Mutating an antibody against a helical TPR protein

A lone tyrosine, the only one in the target, sits on a helix among leucines, an isoleucine, a histidine and a lysine. Beside it, the site continues across an alanine-rich helix to a short loop bearing a glutamate. The target is a MalT-like TPR region domain-containing protein from unclassified Candidatus Rokubacteria, possibly just one domain of it, and the binder is an antibody Fv. All structures and binding effects described here are computed predictions, not measurements.

Target sequence: MAGQEPAEPAAVLERLGEALALAAELSMRPEVAHCHFSLGKLYRRIGKTEQAQEHLTTATTMFREMDMRFWLAQAERELGKVTL

Starting antibody: VH: DVQLQESGPSLVKPSQTLSLTCSVTGDSIIFSQWSWIRKFPGNRLEYMGFVDIGGSTYYNPSLKSRISITRDTSKNQYYLDLNSVTTEDTATYYCANRPLKYWGQGTLVTVSA VL: DIVLTQSPATLSVTPGNSVSLSCRASQSISIYLHWYQQKSHESPRLLIKYAKTLESGIPSRFSGSGSGTDFTLSINSVETEDFGMYFCQQAYGLHFTFGGGTKLEIK

This is the structural model for those sequences.
């Protein structure tokens, strides 16, 4: 479900809550990793730098463990934007 | 079948801290965002703040250093602390998720000497 | 703060007639506006999210429209159970505000 532009922070948080609930119900580790990735991107956008680093690092670790190479590259790129 | 229930004192003295608990059943609180809203006499609603799924908090600037929202994921509860209350803080306090679909029944808190 | 101005403050209507309630924002909030109903001695109930998306379980006689600064809640053929307070709430950014409300009462 690719948006044309970043959604408002409140809407992103709502969708992440729904996704995380579904992922937990279905025991879907890839979806949990995606939630961390999306949350990390949101935290960077709204200026919560420490939280962004924490969640992007979690996403990077999970994507690496699951050998999700496309998403790992995306998460590493985003993490690079935060760690300065 | 998510249910929310506020609990805490109904009477608080000025200058004290108002502390309320919201107990959530039917889902884990880590999967949603959790709000506090209050309704003043005269039917004016105020969004006090919320805690997001990552545990970060967002507060109404008018409540700035007086408000704290926390959660205890092991108890499936979240909390409101409002410091240094005055009679102007007399209101019905609601806990709710976001986007405010599930609400508690509300609890009237009176601030009086 | 984004100020939401609801009008009219009170709206008297005979059951069966249709009404529209206005919410105007002090700056553009795109589609990030929600509508709530609150009856006496009850908690608020979410009616419409994101300006026009009807919440599950809400009767189809309720509808929302608008974007930017001007928003409308419409009730087609008001029923006696619809009387009460109606609030709009903006969800733009991370500091949310409510309108002052419109009281819908029997004429």
């Amino acid at each position: 479900m690719a948006g044309q532009e970043p959604a408002e922070p409140a809407a992103v948080l709502e969708r992440l809550g729904e996704a995380l609930a579904l992922a937990a119900e279905l025991s879907m580790r890839p979806e949990v990793a995606h939630c961390h990735f999306s949350l990390g991107k949101l935290y960077r956008r709204i200026g919560k730098t420490e939280q962004a680093q924490e969640h992007l690092t979690t996403a990077t670790t999970m994507f690496r463990e699951m050998d999700m190479r496309f998403w790992l590259a995306q998460a590493e790129r985003e993490l690079g934007k935060v760690t300065l | 079948d998510v249910q929310l229930q506020e609990s805490g004192p109904s009477l608080v003295k000025p200058s004290q801290t108002l502390s309320l608990t919201c107990s959530v059943t039917g889902d884990s609180i880590i999967f949603s965002q959790w709000s506090w809203i209050r309704k003043f006499p005269g039917n004016r609603l105020e969004y006090m703040g919320f805690v997001d799924i990552g545990g970060s908090t967002y507060y109404n600037p008018s409540l700035k250093s007086r408000i704290s929202i926390t959660r205890d994921t092991s108890k499936n509860q979240y909390y409101l602390d409002l410091n240094s209350v005055t009679t102007e803080d007399t209101a019905t306090y609601y806990c709710a998720n976001r986007p405010l679909k599930y609400w508690g029944q509300g609890t009237l808190v009176t601030v009086s000497a | 703060d984004i100020v939401l101005t609801q009008s009219p403050a009170t709206l008297s209507v005979t059951p069966g007639n249709s009404v529209s309630l206005s919410c105007r924002a002090s700056q553009s909030i795109s589609i990030y506006l929600h509508w709530y109903q609150q009856k006496s001695h009850e908690s608020p109930r979410l009616l419409i999210k994101y300006a026009k998306t009807l919440e599950s379980g809400i009767p189809s006689r309720f509808s929302g429209s608008g974007s930017g600064t001007d928003f409308t809640l419409s009730i087609n053929s008001v029923e006696t159970e619809d009387f009460g307070m109606y609030f709009c709430q903006q969800a733009y950014g991370l500091h949310f505000t409510f309108g002052g409300g419109t009281k819908l009462e029997i004429k």

The prefixes H: and L: mark the antibody's heavy and light chains, and residues without a prefix belong to the target. Numbering runs sequentially along each chain and follows no antibody scheme. Each variant is made from, and compared with, the best design so far.

1. Q: Would mutating L:tyrosine 50 to lysine and L:glycine 93 to lysine help or hurt the interaction with the target? A: Hurt, and badly, in the prediction. In CDR-L2, L:Tyr50 lies against Ala11 and Glu14 and hydrogen-bonds to the latter, while in CDR-L3 the backbone of L:Gly93 hydrogen-bonds to Glu8. Lysines might seem natural partners for two glutamates, yet the variant has no reliable modelled placement. Neither mutation can be blamed individually, and both are dropped.

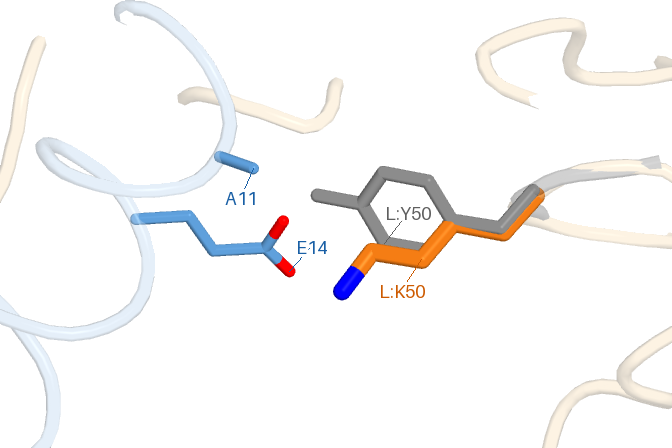
L:tyrosine 50 to lysine, laid onto the earlier pose near Ala11 and Glu14, with the old side chain gray, the new one orange and target residues blue. The close-ups each come from a single predicted structure, whose polar contacts are dashed; a bond that most other predictions lack is treated as absent in the text.

2. Q: Would the H:glycine 54 to tyrosine variant bind less well than the best design so far? A: No, it is predicted to bind better. The glycine, in CDR-H2, only grazes Leu39, Tyr43 and His55. Tyrosine rests against all three and Gly17, and gains a backbone hydrogen bond to Gln51, so it probably fills space that was empty. The antibody also shifts: H:Gln33 and H:Phe50 reach Ala10, while H:Phe31 leaves Leu20, Ala21 and Ala24. The mutation is kept.

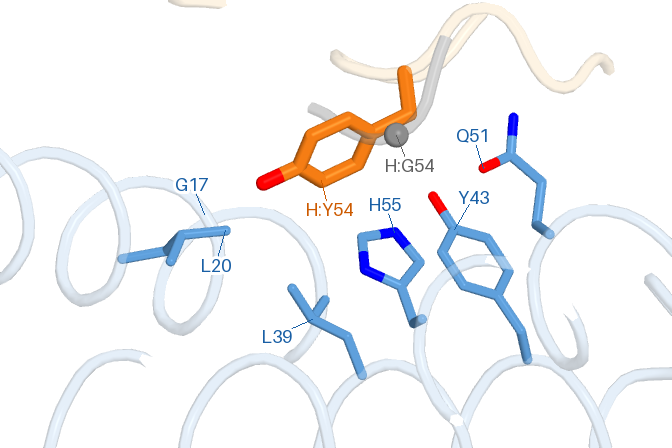
H:glycine 54 to tyrosine, with Gly17, Leu39, Tyr43, Gln51 and His55.

3. Q: Does H:serine 56 to alanine favour binding or disfavour it? A: It favours it, by the prediction. This CDR-H2 serine makes only glancing contact with Tyr43, Lys48 and Gln51, whereas alanine settles against Lys48 and Gln51. Nearby, H:Asp52 gains contact with Tyr43 and H:Ile53 loses Gly17. A hydroxyl without a partner is costly to bury, so a plain methyl may sit more easily against the carbon portions of these long side chains. The alanine is carried forward with H:Tyr54.

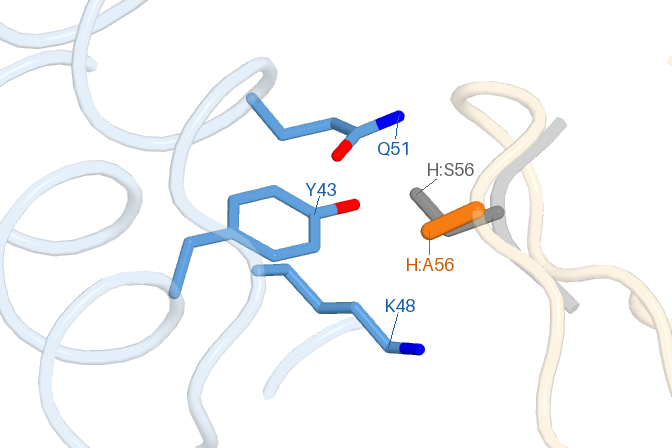
H:serine 56 to alanine, with Tyr43, Lys48 and Gln51.

4. Q: Would H:tyrosine 54 to isoleucine help or hurt? A: It is predicted to hurt greatly. The ring's contacts with Leu39, Tyr43 and His55 give way to a complex with no dependable arrangement. Isoleucine branches close to the backbone and has no polar group, either of which might suit this partly polar spot poorly. The tyrosine stays.

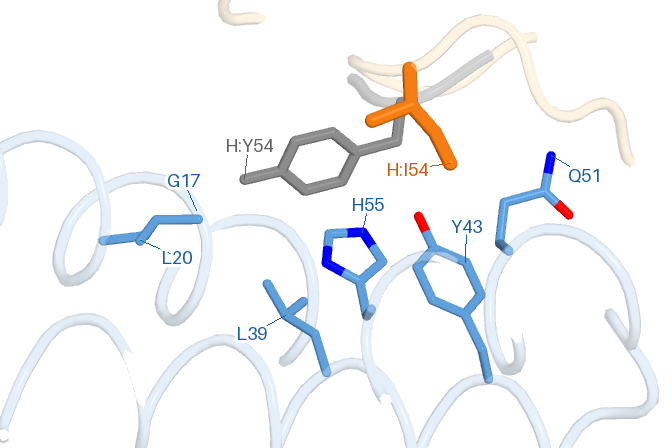
H:tyrosine 54 to isoleucine, laid onto the earlier pose near Leu39, Tyr43 and His55.

5. Q: Would the H:leucine 100 to lysine variant bind less well? A: Yes, far less well, as computed. This CDR-H3 leucine has no lasting contact with the target, yet with lysine the antibody finds no convincing position. Contacts do not explain the result, though the leucine may support the loop from within. It is retained.

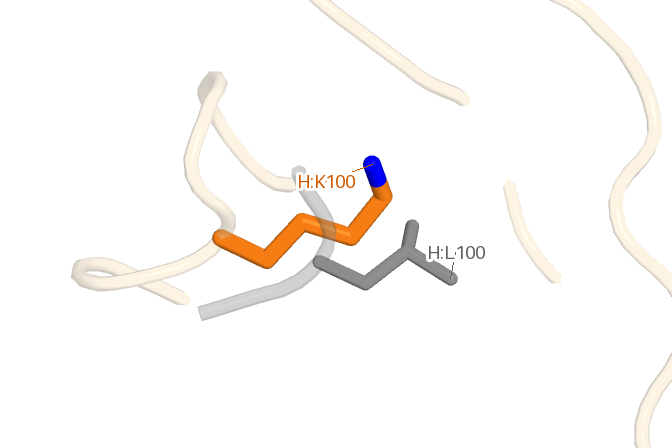
H:leucine 100 to lysine, with no target residue close enough to be drawn.

6. Q: Does H:proline 99 to phenylalanine favour binding or disfavour it? A: The prediction strongly disfavours it. In the best design so far, this CDR-H3 proline makes no consistent target contact. Phenylalanine touches Gln53 and Glu54, but only with the antibody docked differently. Proline restricts the backbone, so replacing it with a bulky ring may reshape the loop. The mutation is discarded.

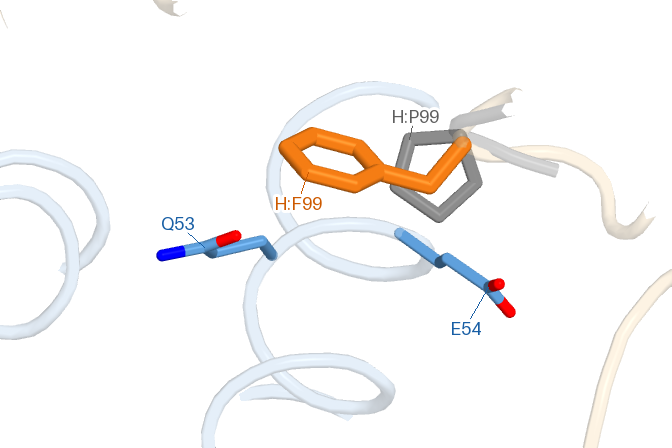
H:proline 99 to phenylalanine, with the old binder laid onto the new pose near Gln53 and Glu54.

7. Q: Would L:tyrosine 32 to arginine help or hurt? A: Hurt severely, according to the model. The CDR-L1 tyrosine lies against Ala7 and Glu8 in the target's loop, and the arginine variant cannot be placed with confidence. A flat ring probably supports this loop in a way that a flexible, charged side chain does not, even with a glutamate nearby. L:Tyr32 remains.

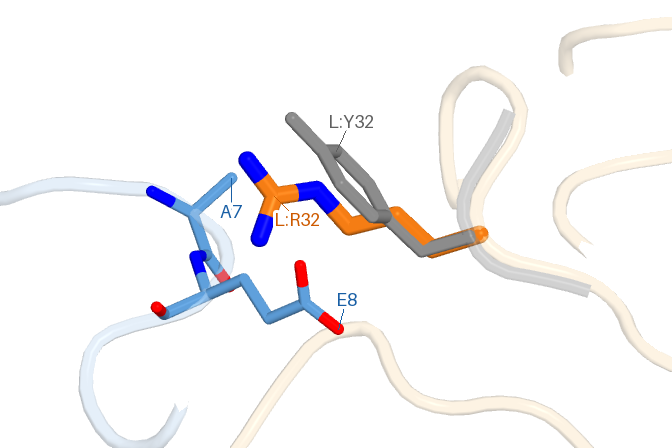
L:tyrosine 32 to arginine, laid onto the earlier pose near Ala7 and Glu8.

8. Q: Would the L:tyrosine 92 to tryptophan variant bind less well? A: Yes, its predicted binding is weaker. Both rings at this CDR-L3 position rest on Ala7, so the larger one finds no new partner. The contacts leave the decline unexplained, and the tyrosine is kept.

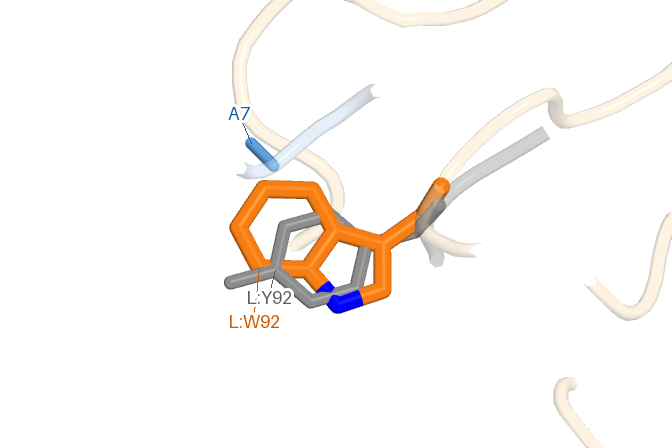
L:tyrosine 92 to tryptophan, with Ala7.

9. Q: Does pairing H:tyrosine 54 to serine with H:leucine 100 to lysine favour binding or disfavour it? A: It disfavours it, as modelled. Serine gives up the ring's contact with Leu39, but still touches Tyr43 and hydrogen-bonds to both Tyr43 and His55. H:Lys100, like the leucine, stays off the target. H:Phe31 gains Ala21 and H:Ile53 gains Gly17 and Leu39, while H:Phe50 loses Ala10, L:Tyr50 loses Glu8 and L:Tyr92 loses Ala7. Since the lysine does so poorly alone, it is the likelier culprit. The pair is not adopted.

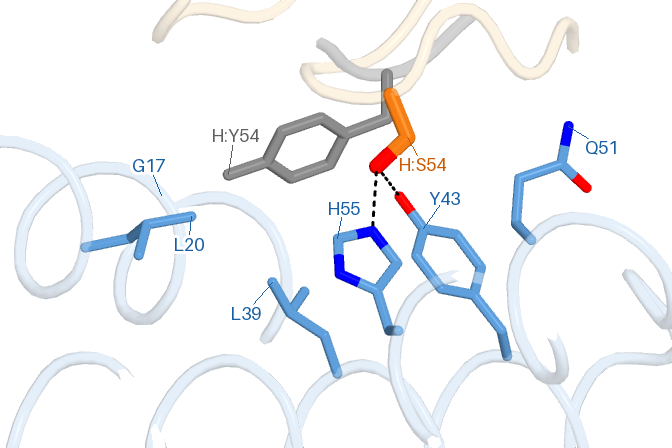
H:tyrosine 54 to serine, with Leu39, Tyr43 and His55.

10. Q: Would H:isoleucine 53 to leucine together with H:tyrosine 54 to serine help or hurt? A: Help, the prediction says. Isoleucine only brushes Leu13 and Gly17, whereas leucine reaches Leu39. Serine again trades the ring's packing for hydrogen bonds to Tyr43 and His55. The two CDR-H2 neighbours seem to divide the work, one covering the nonpolar patch and the other satisfying the polar groups, though neither is tested alone. Elsewhere, H:Phe31 regains Leu20 and Ala21, and H:Gln33 touches Leu13. Lost are H:Gln33's hydrogen bond to the Ala10 backbone, H:Phe50's contact with Ala10 and a salt bridge from H:Arg98 to Glu14. Both mutations join H:Ala56 in the best design so far.

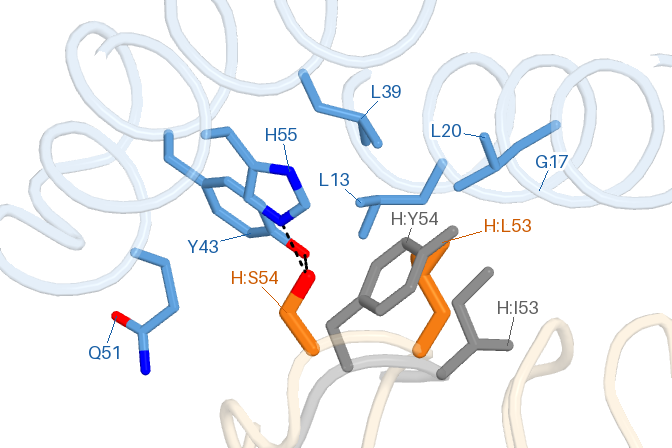
H:isoleucine 53 to leucine and H:tyrosine 54 to serine, with Leu13, Gly17, Leu39, Tyr43 and His55.

11. Q: On this background, would the H:proline 99 to phenylalanine variant bind less well? A: Yes, it is expected to bind much less well. The proline now rests on Glu14, while phenylalanine again meets Gln53 in a different docking arrangement. Because the mutation does badly whether or not the proline touches the target, loop shape or bulk is a likelier cause than the lost contact. The proline stays.

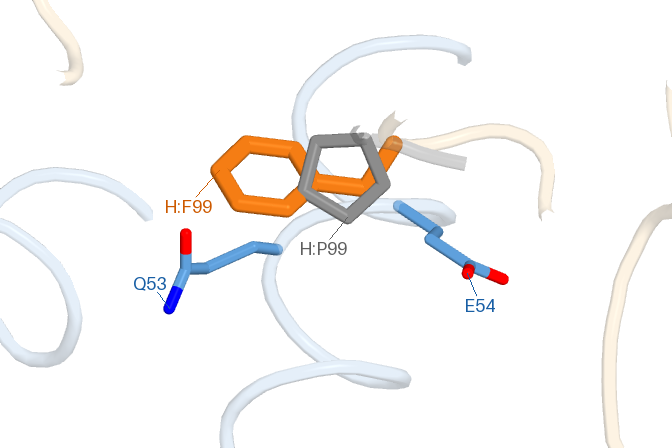
H:proline 99 to phenylalanine, with the old binder laid onto the new pose near Gln53 and Glu54.

12. Q: Does L:leucine 94 to isoleucine favour binding or disfavour it? A: It disfavours it in the model. From CDR-L3, leucine spans Pro9 and Ile46, which lie on separate target helices. Isoleucine merely skims Pro9 and misses Ile46. The two side chains have the same atoms, so the loss probably comes from shape, with leucine carrying its bulk farther from the backbone. Leucine is retained.

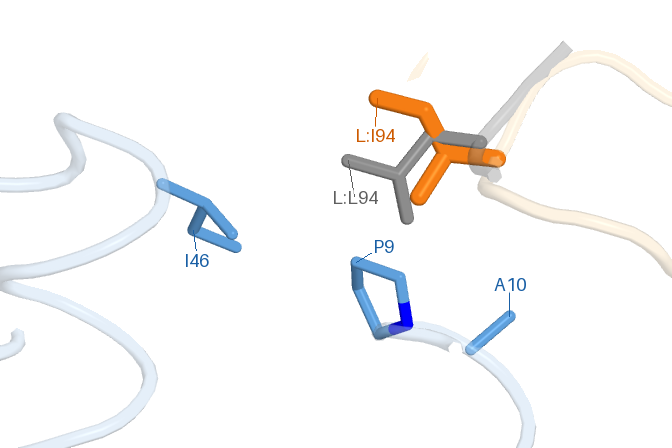
L:leucine 94 to isoleucine, with Pro9, Ala10 and Ile46.

13. Q: Would H:tyrosine 58 to arginine help or hurt? A: It is predicted to hurt a great deal. This CDR-H2 ring lies against Ile46 and Lys48, and with arginine no trustworthy complex emerges. The mutation removes a broad packing surface and puts a positive charge near Lys48, and either could be responsible. It is dropped.

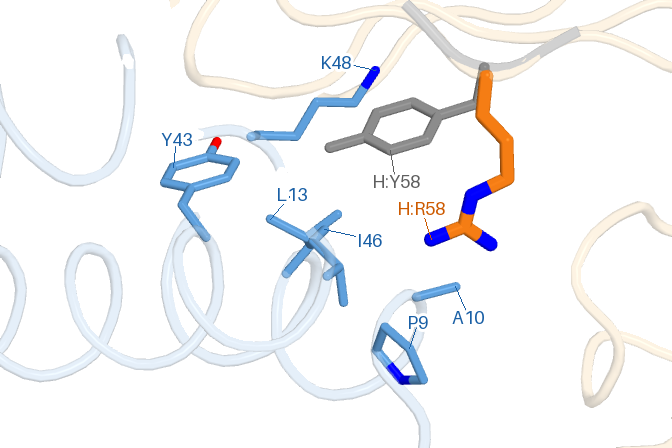
H:tyrosine 58 to arginine, laid onto the earlier pose near Tyr43, Ile46 and Lys48.

14. Q: Would the L:glycine 93 to serine variant bind less well? A: Yes, predicted binding falls. Glycine's backbone hydrogen bond to Glu8 disappears, leaving serine in only faint contact, and the adjacent L:Leu94 loses Pro9. New contacts from H:Asp52 and H:Leu53 to Leu13 do not make up for this. The close approach to Glu8 may require glycine's small size or backbone freedom, which would also fit the result with lysine in variant 1. Glycine is kept.

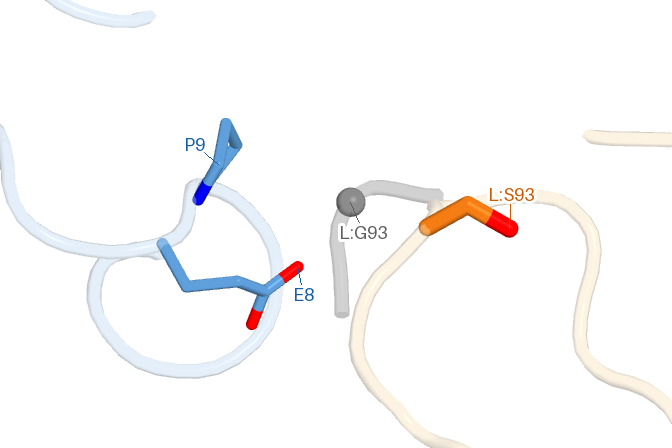
L:glycine 93 to serine, with Glu8 and Pro9.

15. Q: Does combining H:proline 99 to phenylalanine with L:alanine 91 to threonine favour binding or disfavour it? A: It heavily disfavours it, as computed. The proline rests on Glu14 and the CDR-L3 alanine just reaches Glu8. In the variant the antibody sits differently, with phenylalanine against Glu54 and Thr57, and threonine grazing Thr57 and Thr61. Phenylalanine alone already displaces the antibody, so little can be said about threonine beyond its offering no rescue. Neither is adopted.

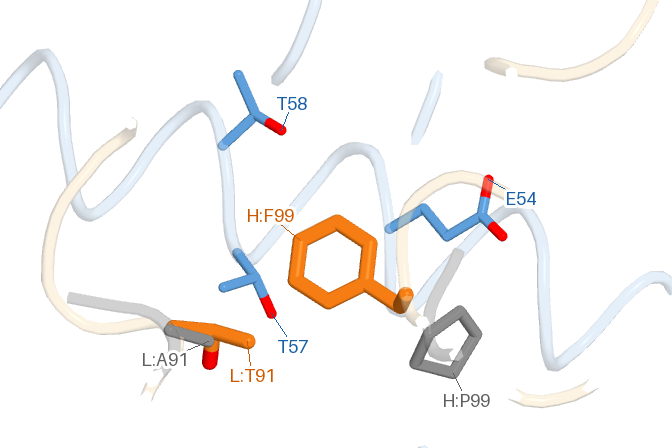
H:proline 99 to phenylalanine and L:alanine 91 to threonine, with the old binder laid onto the new pose near Glu54, Thr57 and Thr58.

The best design overall is variant 10, which has a confidently modelled interface and is predicted to bind far better than the starting antibody. Its three mutations all lie in CDR-H2: H:isoleucine 53 to leucine, H:glycine 54 to serine and H:serine 56 to alanine.

Final antibody: VH: DVQLQESGPSLVKPSQTLSLTCSVTGDSIIFSQWSWIRKFPGNRLEYMGFVDLSGATYYNPSLKSRISITRDTSKNQYYLDLNSVTTEDTATYYCANRPLKYWGQGTLVTVSA VL: DIVLTQSPATLSVTPGNSVSLSCRASQSISIYLHWYQQKSHESPRLLIKYAKTLESGIPSRFSGSGSGTDFTLSINSVETEDFGMYFCQQAYGLHFTFGGGTKLEIK

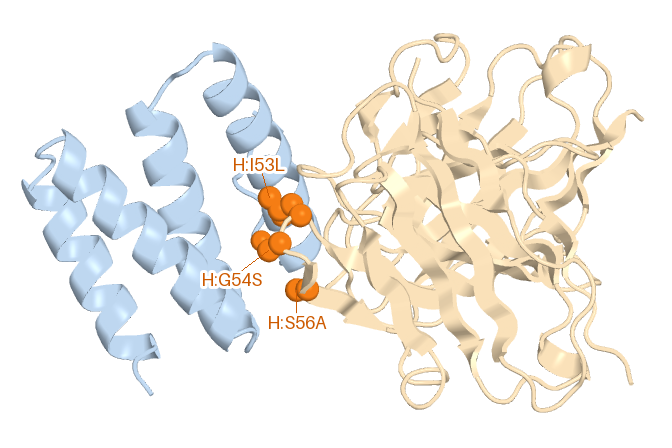
The whole final complex, with the target pale blue, the binder pale orange and the side chains that differ from the start as orange spheres.

What does this target want from a binder? Around Tyr43, the predictions favour small polar side chains framed by nonpolar ones. H:Asp52 hydrogen-bonds to Tyr43, and H:Ser54 to Tyr43 and His55, with H:Leu53 covering Leu39. Tyrosine is a workable alternative at H:54 when H:53 is isoleucine. Near Lys48, the preference is for a small nonpolar residue at H:56 and a tyrosine at H:58, which also covers Ile46.

Along the stretch from Glu8 to Ala21, the predictions favour keeping the starting residues. L:Tyr32 and L:Tyr92 lie against Glu8, L:Gly93 offers it a backbone hydrogen bond, and L:Leu94 bridges Pro9 and Ile46. L:Tyr50 and H:Pro99 meet Glu14. H:Arg98 and L:Phe96 on Ala10, H:Gln33 on Leu13 and H:Phe31 on Leu20 and Ala21 also carry the modelled interface, though none is varied here.

The predictions argue against swapping interface tyrosines for positive charges, even beside a glutamate, and against isoleucine at H:54 or L:94. They also disfavour enlarging L:92 or L:93, putting a bulky ring at H:99, and placing a lysine at H:100, although that position makes no steady contact with the target.